Designing a minibinder against a Flavobacteriaceae peptidoglycan DD-metalloendopeptidase family protein

The target is a Flavobacteriaceae protein of the peptidoglycan DD-metalloendopeptidase family, and the sequence used may be just one domain of it.

Target sequence: MDTKKFYPLNDTGLIRNCDPKGCGHFGASRGDHTHRGIDFITSPLQVIKAPFDCKIVRYGYPYSDDPSFRLFEVRGMGEYSKYSAKVFYLNPLHDVGDSFKKGEPFAISDDVRRRHGGDITVHVHFELYIDGKLVDPTEYFNSIKV

The site is mostly strand and loop. It includes a strand stretch from Leu45 to Lys49, a loop from Asn91 to Asp95, and nearby Asp98, Pro105, Ile108, Asp110 and Arg114. The binder is a helical protein of 63 residues.

Starting binder sequence: MTIEDVEETLEVMGKAIKRPKVPDRILEKALEIMYEAVKNDPKLRPLAPPFKKLMEEFRRMRQ

Backbone model:
């Protein structure tokens, strides 16, 4: 059975290891909860690519007390229609309703150190949902490296 | 951040400012942050003039 592969958002597939603020893999401890996705290592203001053919469906905020940080949700299209994702700590270059092909530029990364200090790895956080249920996204990317 | 990463951002932002759907507040803030970051890093500083020009073009186009 063929598994459709996603494009690594940061091009390199490098995933945040462990730093004083936590580890980047799915399920890593966050004290009273677990990490709900995977953290792609980025530079600040890096071009971020669409993981699969998708449409932007919503903008949101990872922190209720700091609206300068953004997230957005995408819904997969065509062969990716069962997937949706939330992507955190980036600014979209497009509007709700705009569509993208896998690997197409769709956002610019932010700098999460603005919130958590200089000892956190700069990253974009990625959550994957299949039929509305959170899943570990790791196996869906061909070139993930930790 | 490499010079190549900044050059890609410059190209992508240059296209984004020409799209009427992109929210002005998001583009303006991203351009300002990038210009300041590039201007203040000696390795990236040669790319500051292109970003400044892009900011000026954006402001002219969006009044």
């Amino acid at each position: 059975m063929d598994t459709k592969k996603f494009y690594p958002l940061n091009d390199t597939g490098l995933i945040r290891n462990c730093d004083p603020k936590g580890c980047g893999h799915f399920g890593a401890s966050r004290g009273d909860h677990t990490h709900r996705g995977i953290d792609f290592i980025t530079s600040p203001l890096q071009v971020i690519k669409a993981p699969f053919d998708c449409k932007i469906v919503r903008y949101g905020y990872p922190y209720s007390d700091d609206p300068s940080f953004r997230l957005f949700e995408v819904r997969g299209m065509g062969e990716y229609s069962k997937y949706s994702a939330k992507v955190f700590y980036l600014n979209p270059l497009h509007d709700v309703g705009d569509s993208f092909k896998k690997g197409e530029p769709f956002a610019i990364s932010d700098d999460v150190r603005r919130r958590h200090g200089g000892d956190i790895t700069v990253h974009v956080h990625f959550e994957l949902y299949i039929d509305g249920k959170l899943v570990d996204p790791t196996e869906y990317f061909n070139s993930i490296k930790v | 951040m490499t010079i190549e990463d900044v050059e890609e951002t410059l190209e992508v932002m240059g296209k984004a400012i020409k799209r009427p759907k992109v929210p002005d507040r998001i583009l303006e803030k991203a351009l300002e942050i990038m210009y300041e970051a590039v201007k203040n890093d000696p390795k990236l500083r040669p790319l500051a003039p292109p970003f400044k020009k892009l900011m000026e073009e954006f402001r002219r186009m969006r009044q």

All structures and binding outcomes here are computational estimates, and none has been measured. Each step makes one or more swaps in the parent, meaning the best design so far, and is compared with it.

Step 1. The p.Thr9Leu variant is predicted to keep about the strength of the parent. In the binder's first helix, Thr9 hydrogen-bonds to the backbone of target Leu45. Leucine has no hydroxyl to make that bond, but the variant cannot be placed with confidence, so the contacts leave the tie unexplained. Thr9 stays.

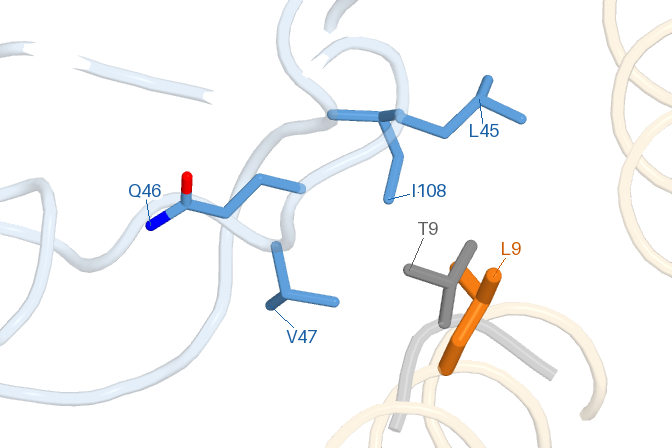
The p.Thr9Leu swap near target Leu45, Gln46, Val47 and Ile108, with the old side chain gray, the new one orange and target residues blue. In every panel, a dashed line is a polar contact in that particular model; the discussion ignores those that don't recur across predictions.

Step 2. p.Met1Leu likely makes the binder neither tighter nor looser. The binder's N-terminal Met1 lies against target Ser43, Pro44 and Leu45, whereas leucine only grazes Ser43. This suggests that the extra packing at the tip adds little. The parent is unchanged.

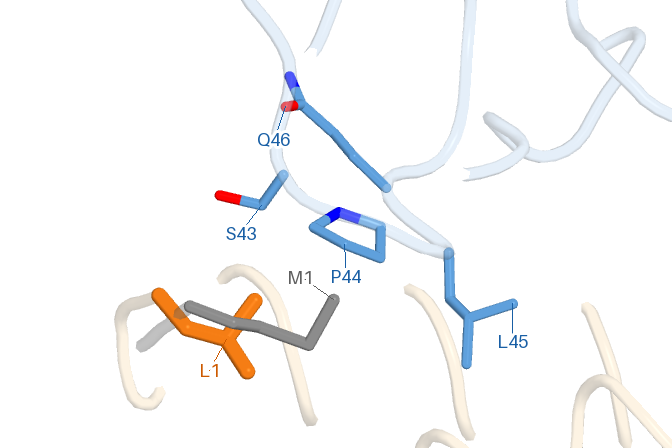
The p.Met1Leu swap near target Ser43, Pro44, Leu45 and Gln46.

Step 3. Together, p.Met13Leu and p.Ile33Glu appear highly beneficial to predicted binding. In the binder's first helix, Met13 rests on target Leu93 and Ile108, while Leu13 just brushes Ile108. In its second helix, Ile33 rests on target Leu45, which Glu33 hardly reaches. Both positions lose contact, but binder Lys29 gains a salt bridge to target Asp110, also coming close to the like-charged Arg114. The benefit may come from a better seating of the helices, and neither swap can be credited alone. Both enter the new parent.

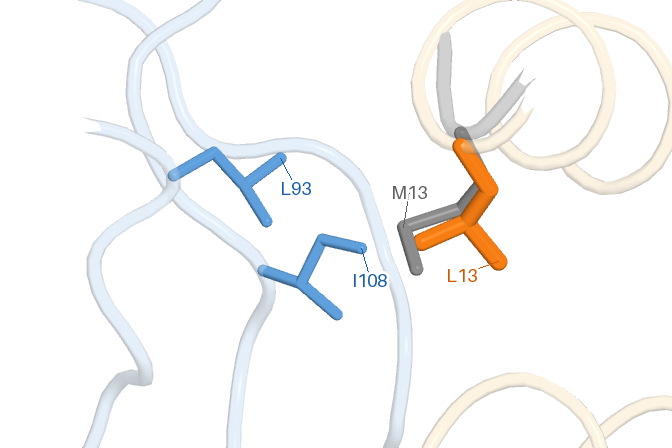
The p.Met13Leu swap near target Leu93 and Ile108.

Step 4. If p.Met1Ser and p.Glu8Val are introduced, the computed verdict is a large impairment. Binder Met1 now packs only against target Ser43. Glu8, in the first helix, packs against target Val47 and forms a salt bridge with Lys49, despite the like-charged Asp11 nearby. The variant has no reliable placement. Valine cannot pair with a lysine, which is a plausible cause, though the serine may contribute. Both swaps are dropped.

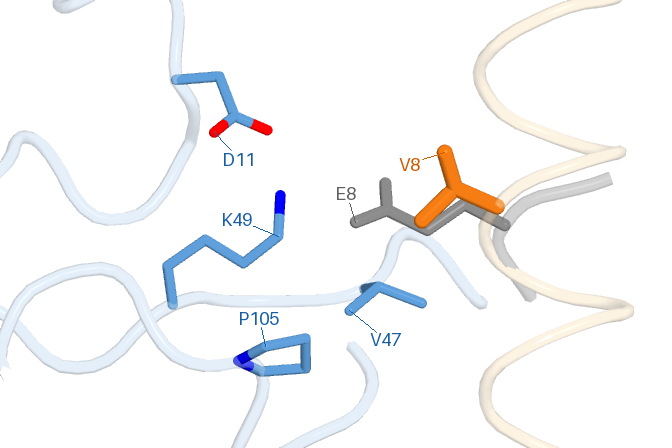
The p.Glu8Val swap near target Asp11, Val47, Lys49 and Pro105.

Step 5. In the presence of p.Ala16Glu, modelled binding appears diminished. Ala16, in the binder's first helix, makes glancing contact with target Leu93. Glutamate packs against it more fully, but puts a charge on a nonpolar side chain. In the adjoining binder loop, Arg19 loses its salt bridge to target Asp98, and Lys21 trades packing on target Asp95 for His94. The added acid may be unsettling this loop, so Ala16 remains.

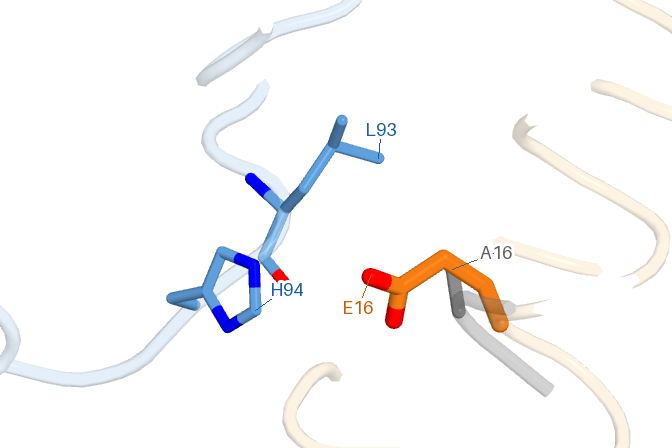
The p.Ala16Glu swap near target Leu93 and His94.

Step 6. For p.Met1Val with p.Val22Trp, the computed result is weaker binding. Binder Met1 packs against target Ser43, while valine only skims Ser43 and Pro44. In the binder loop, tryptophan sits on target Leu93 just as Val22 does, and binder Val12 also gains contact with Leu93. The large ring finds no new partner and may simply be too bulky, but the two effects cannot be separated. Neither swap is kept.

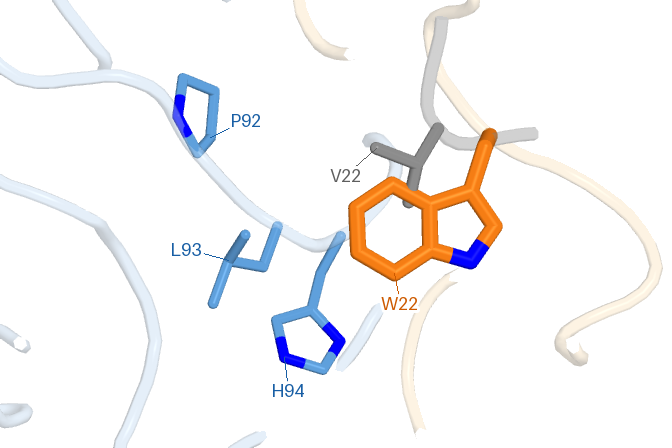
The p.Val22Trp swap near target Pro92, Leu93 and His94.

Step 7. The p.Val12Arg variant is predicted to lose a great deal of strength against the parent. Val12, in the binder's first helix, fits against target Val47 and Pro105. With arginine there, no dependable pose emerges. A long, charged side chain probably suits this nonpolar patch poorly, especially with target Lys49 nearby. The swap is discarded.

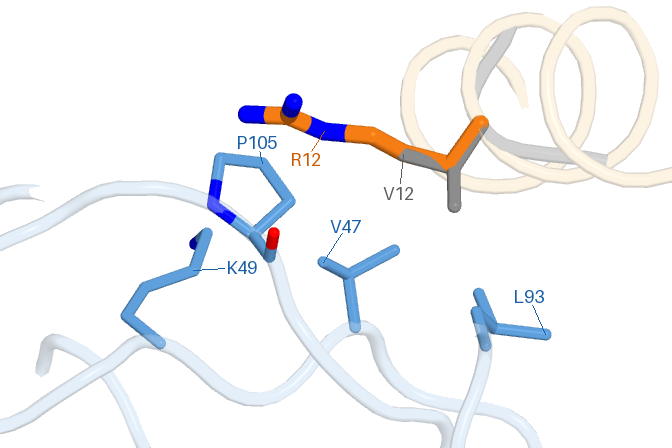
The p.Val12Arg variant laid onto the parent's pose, near target Val47, Lys49, Leu93 and Pro105.

Step 8. p.Lys29Ile likely makes a looser binder. From the binder's second helix, Lys29 forms a salt bridge with target Asp110, close to Arg114. Isoleucine makes no lasting contact with the target. Any relief from repulsion by Arg114 seems not to make up for losing a long, polar side chain that can reach the surface. Lys29 stays.

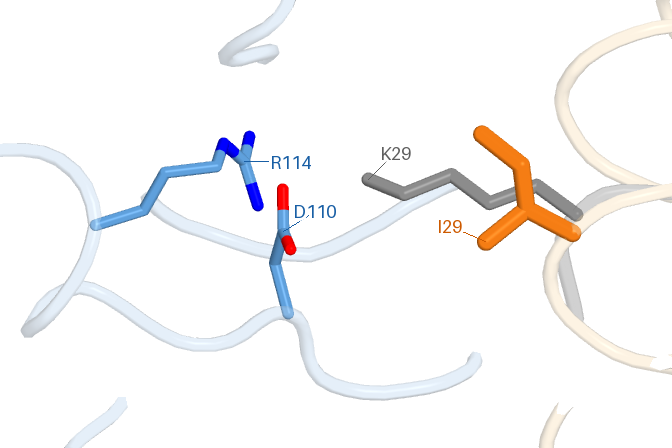
The p.Lys29Ile swap near target Asp110 and Arg114.

Step 9. Combined, p.Arg19Lys and p.Ile26Lys appear detrimental to predicted binding. Binder loop residue 19 exchanges its salt bridge to target Asp98 for a hydrogen bond to His94. In the second helix, Lys26 keeps isoleucine's packing against target Asn91 and adds hydrogen bonds to Asn91 and the Ser68 backbone. Meanwhile binder Lys29 parts from target Asp110 and Arg114. The new hydrogen bonds seem not to repay the lost charge pairs, though the blame cannot be divided. The parent stands.

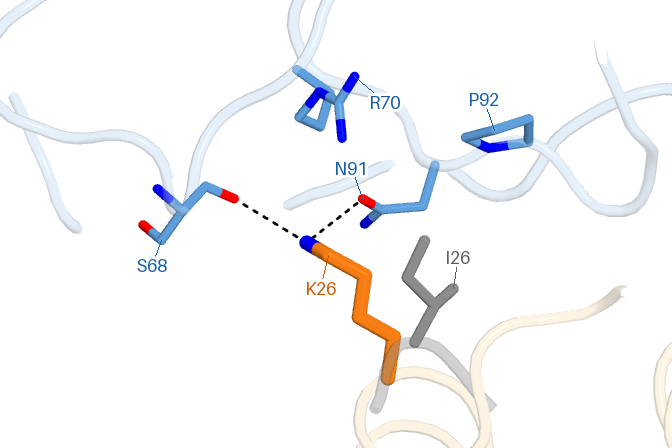
The p.Ile26Lys swap near target Ser68, Arg70, Asn91 and Pro92.

Step 10. If p.Glu8Val and p.Lys21Pro are introduced, a large impairment is expected. In the parent, binder Glu8 pairs with target Lys49 and packs against Val47, while loop residue Lys21 packs against and pairs with target Asp95. The swaps remove both charges, proline restricts the loop backbone, and the variant's placement is uncertain. As p.Glu8Val also features in step 4, suspicion falls on it, although it is not tested alone. Both swaps are dropped.

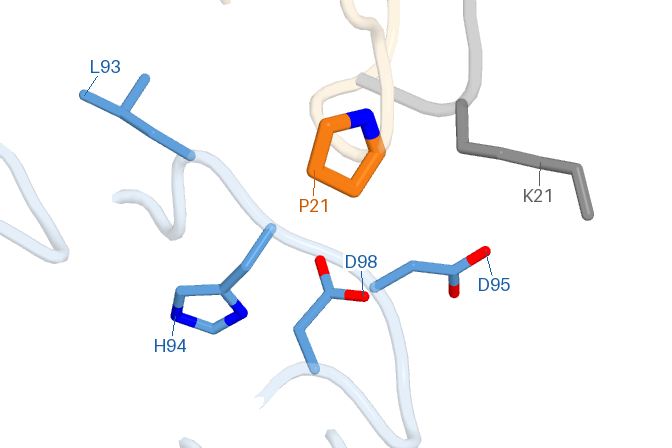
The p.Lys21Pro variant laid onto the parent's pose, near target Leu93, His94, Asp95 and Asp98.

Step 11. With p.Val12Ser, modelled binding appears diminished. Binder Val12 packs against target Val47 and Pro105, whereas the smaller, polar serine only brushes these and Leu93. The salt bridge from binder Lys29 to target Asp110 also goes. Read alongside step 7, this suggests that the position needs a compact hydrophobic side chain. Val12 is retained.

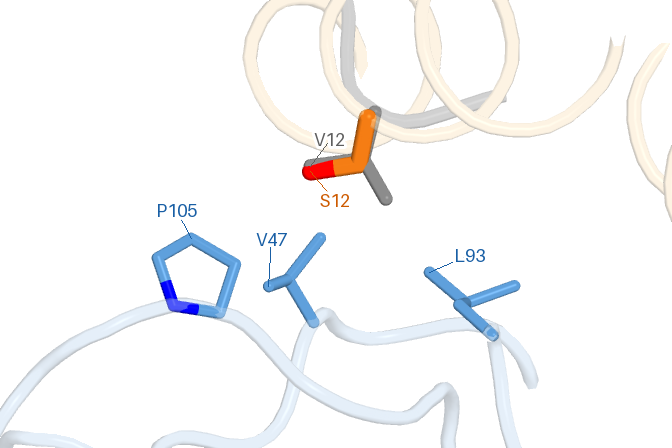
The p.Val12Ser swap near target Val47, Leu93 and Pro105.

Step 12. The computed result for p.Met1Phe is weaker binding. At the binder's tip, phenylalanine extends methionine's contact with target Ser43 to Pro44, and binder Val12 picks up target Leu93. However, binder Lys29 loses its salt bridge to target Asp110. The ring may shift the whole binder, gaining contact locally at a cost farther away. Met1 stays.

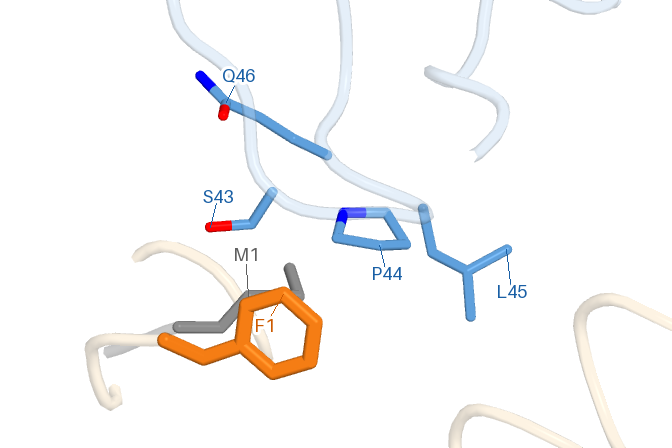
The p.Met1Phe swap near target Ser43, Pro44, Leu45 and Gln46.

Step 13. The variant with p.Lys29Arg and p.Ala30Leu is predicted to gain strength over the parent. Both sit in the binder's second helix. Arg29 gives up lysine's salt bridge to target Asp110 and its closeness to Arg114, and lightly touches Asn91. Ala30 hardly reaches target Leu45, while Leu30 packs against Asn91 as binder Ile26 lets go of it. Binder Lys21 gains packing on target His94 and takes over the Asp98 salt bridge from Arg19, and binder Met1 gains a backbone hydrogen bond to target Ser43. Leucine may fill space that alanine leaves empty, but neither swap is isolated. The Asp110 bridge is evidently dispensable here. Both swaps are carried forward.

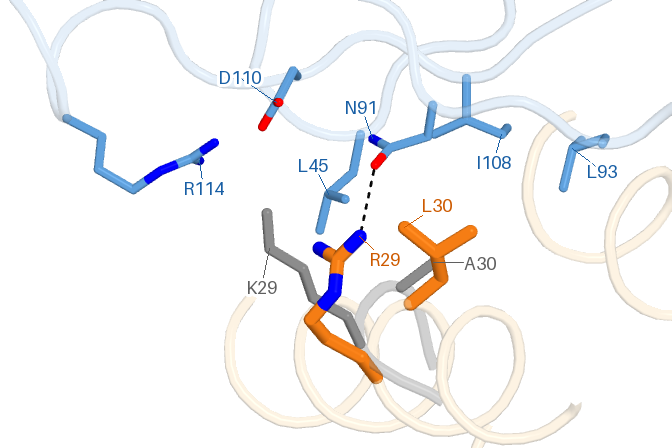
The p.Ala30Leu and p.Lys29Arg swaps near target Leu45, Asn91, Leu93, Ile108, Asp110 and Arg114.

Step 14. p.Ile26Leu likely makes a tighter binder. In the binder's second helix, Ile26 now only grazes target Pro92, whereas leucine settles against both Asn91 and Pro92. Binder Ala16 packs against target Leu93, and binder Arg19 gains a hydrogen bond to the Leu93 backbone and a salt bridge to Asp95. The contacts that binder Met1 and Lys21 gained in step 13 disappear. The two side chains are isomers, so shape is the likely cause: leucine branches farther from the backbone and seems to fit this loop better. It joins the parent.

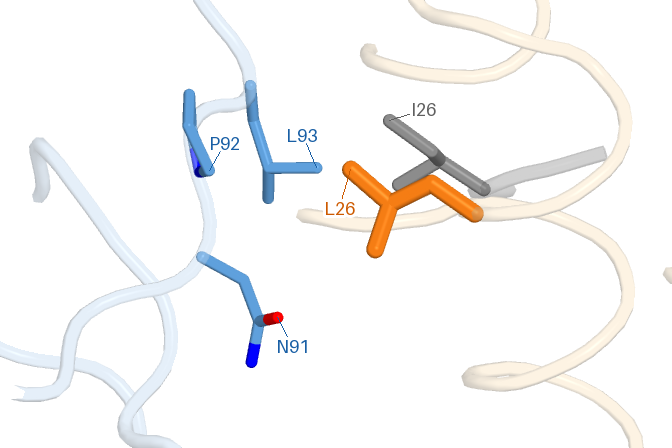
The p.Ile26Leu swap near target Asn91, Pro92 and Leu93.

Step 15. p.Met61Ile appears inconsequential for predicted binding. Position 61 lies in the binder's third helix, where neither side chain holds any contact with the target. Little change is unsurprising for a conservative swap away from the interface. Met61 stays.

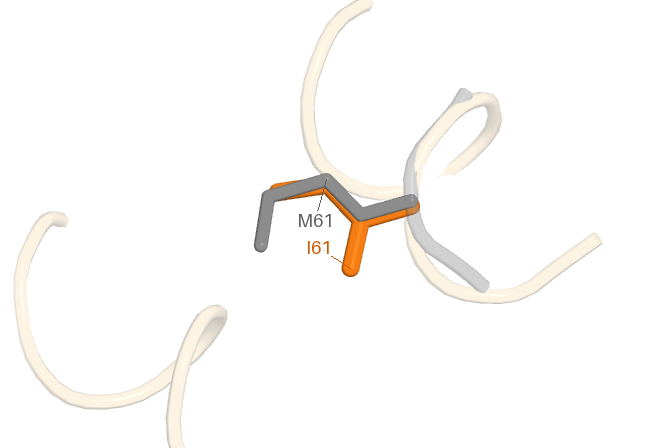
The p.Met61Ile swap, with no target residue close enough to be drawn.

Step 16. If p.Thr9Ser and p.Asp24Ser are introduced, the computed verdict is impairment. Binder Thr9 hydrogen-bonds to the backbone of target Leu45, while serine, despite its hydroxyl, only skims Leu45 and Val47. Position 24, in the binder's second helix, has no stable target contact either way. Binder Glu33 gains packing on target Leu45, but binder Arg19 loses its hydrogen bond to the target's Leu93 backbone. Since leucine at position 9 ties in step 1, losing the threonine's bond is not a sufficient explanation, and the cause remains open. Neither swap is kept.

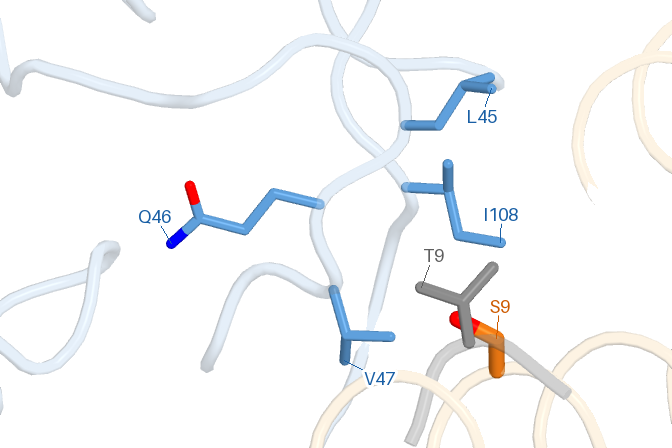
The p.Thr9Ser swap near target Leu45, Gln46, Val47 and Ile108.

The best design overall is the one from step 14, carrying p.Met13Leu, p.Ile26Leu, p.Lys29Arg, p.Ala30Leu and p.Ile33Glu. It is predicted to bind far better than the starting design, and its interface is modelled with confidence.

Final binder sequence: MTIEDVEETLEVLGKAIKRPKVPDRLLERLLEEMYEAVKNDPKLRPLAPPFKKLMEEFRRMRQ

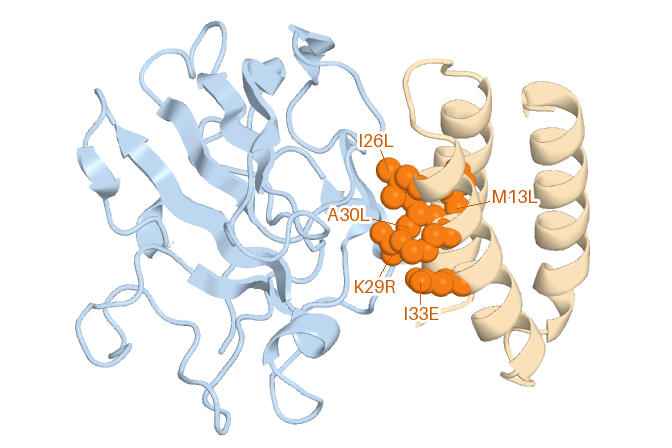
The whole final complex, with the target pale blue, the binder pale orange and side chains that differ from the start as orange spheres.

For this target, the predictions favor small to medium nonpolar side chains at the center of the interface. Binder Val12 and Leu13 meet target Ile108, with Val12 also on Val47. Binder Ala16 and Val22 cover target Leu93, and binder Met34 rests on target Leu45. The target's Asn91 and Pro92 are best served by leucine at binder position 26, with Leu30 also against Asn91.

Around this center, they favor well-placed polar groups: binder Glu8 paired with target Lys49, binder Thr9 at the target's Leu45 backbone, and binder Arg19 reaching target Asp95, Asp98 and the Leu93 backbone. Position 29 seems to suit a long, basic side chain, with the final Arg29 hydrogen-bonding to target Asn91 despite Arg114 nearby. Apart from position 29, the case for these polar residues rests on contacts and paired swaps.

The predictions argue against arginine or serine at binder position 12, glutamate at 16, isoleucine at 29, phenylalanine at 1 and, less certainly, valine at 8. Added contact at one position is a poor guide by itself, so each swap is best judged by what happens across the whole modelled interface.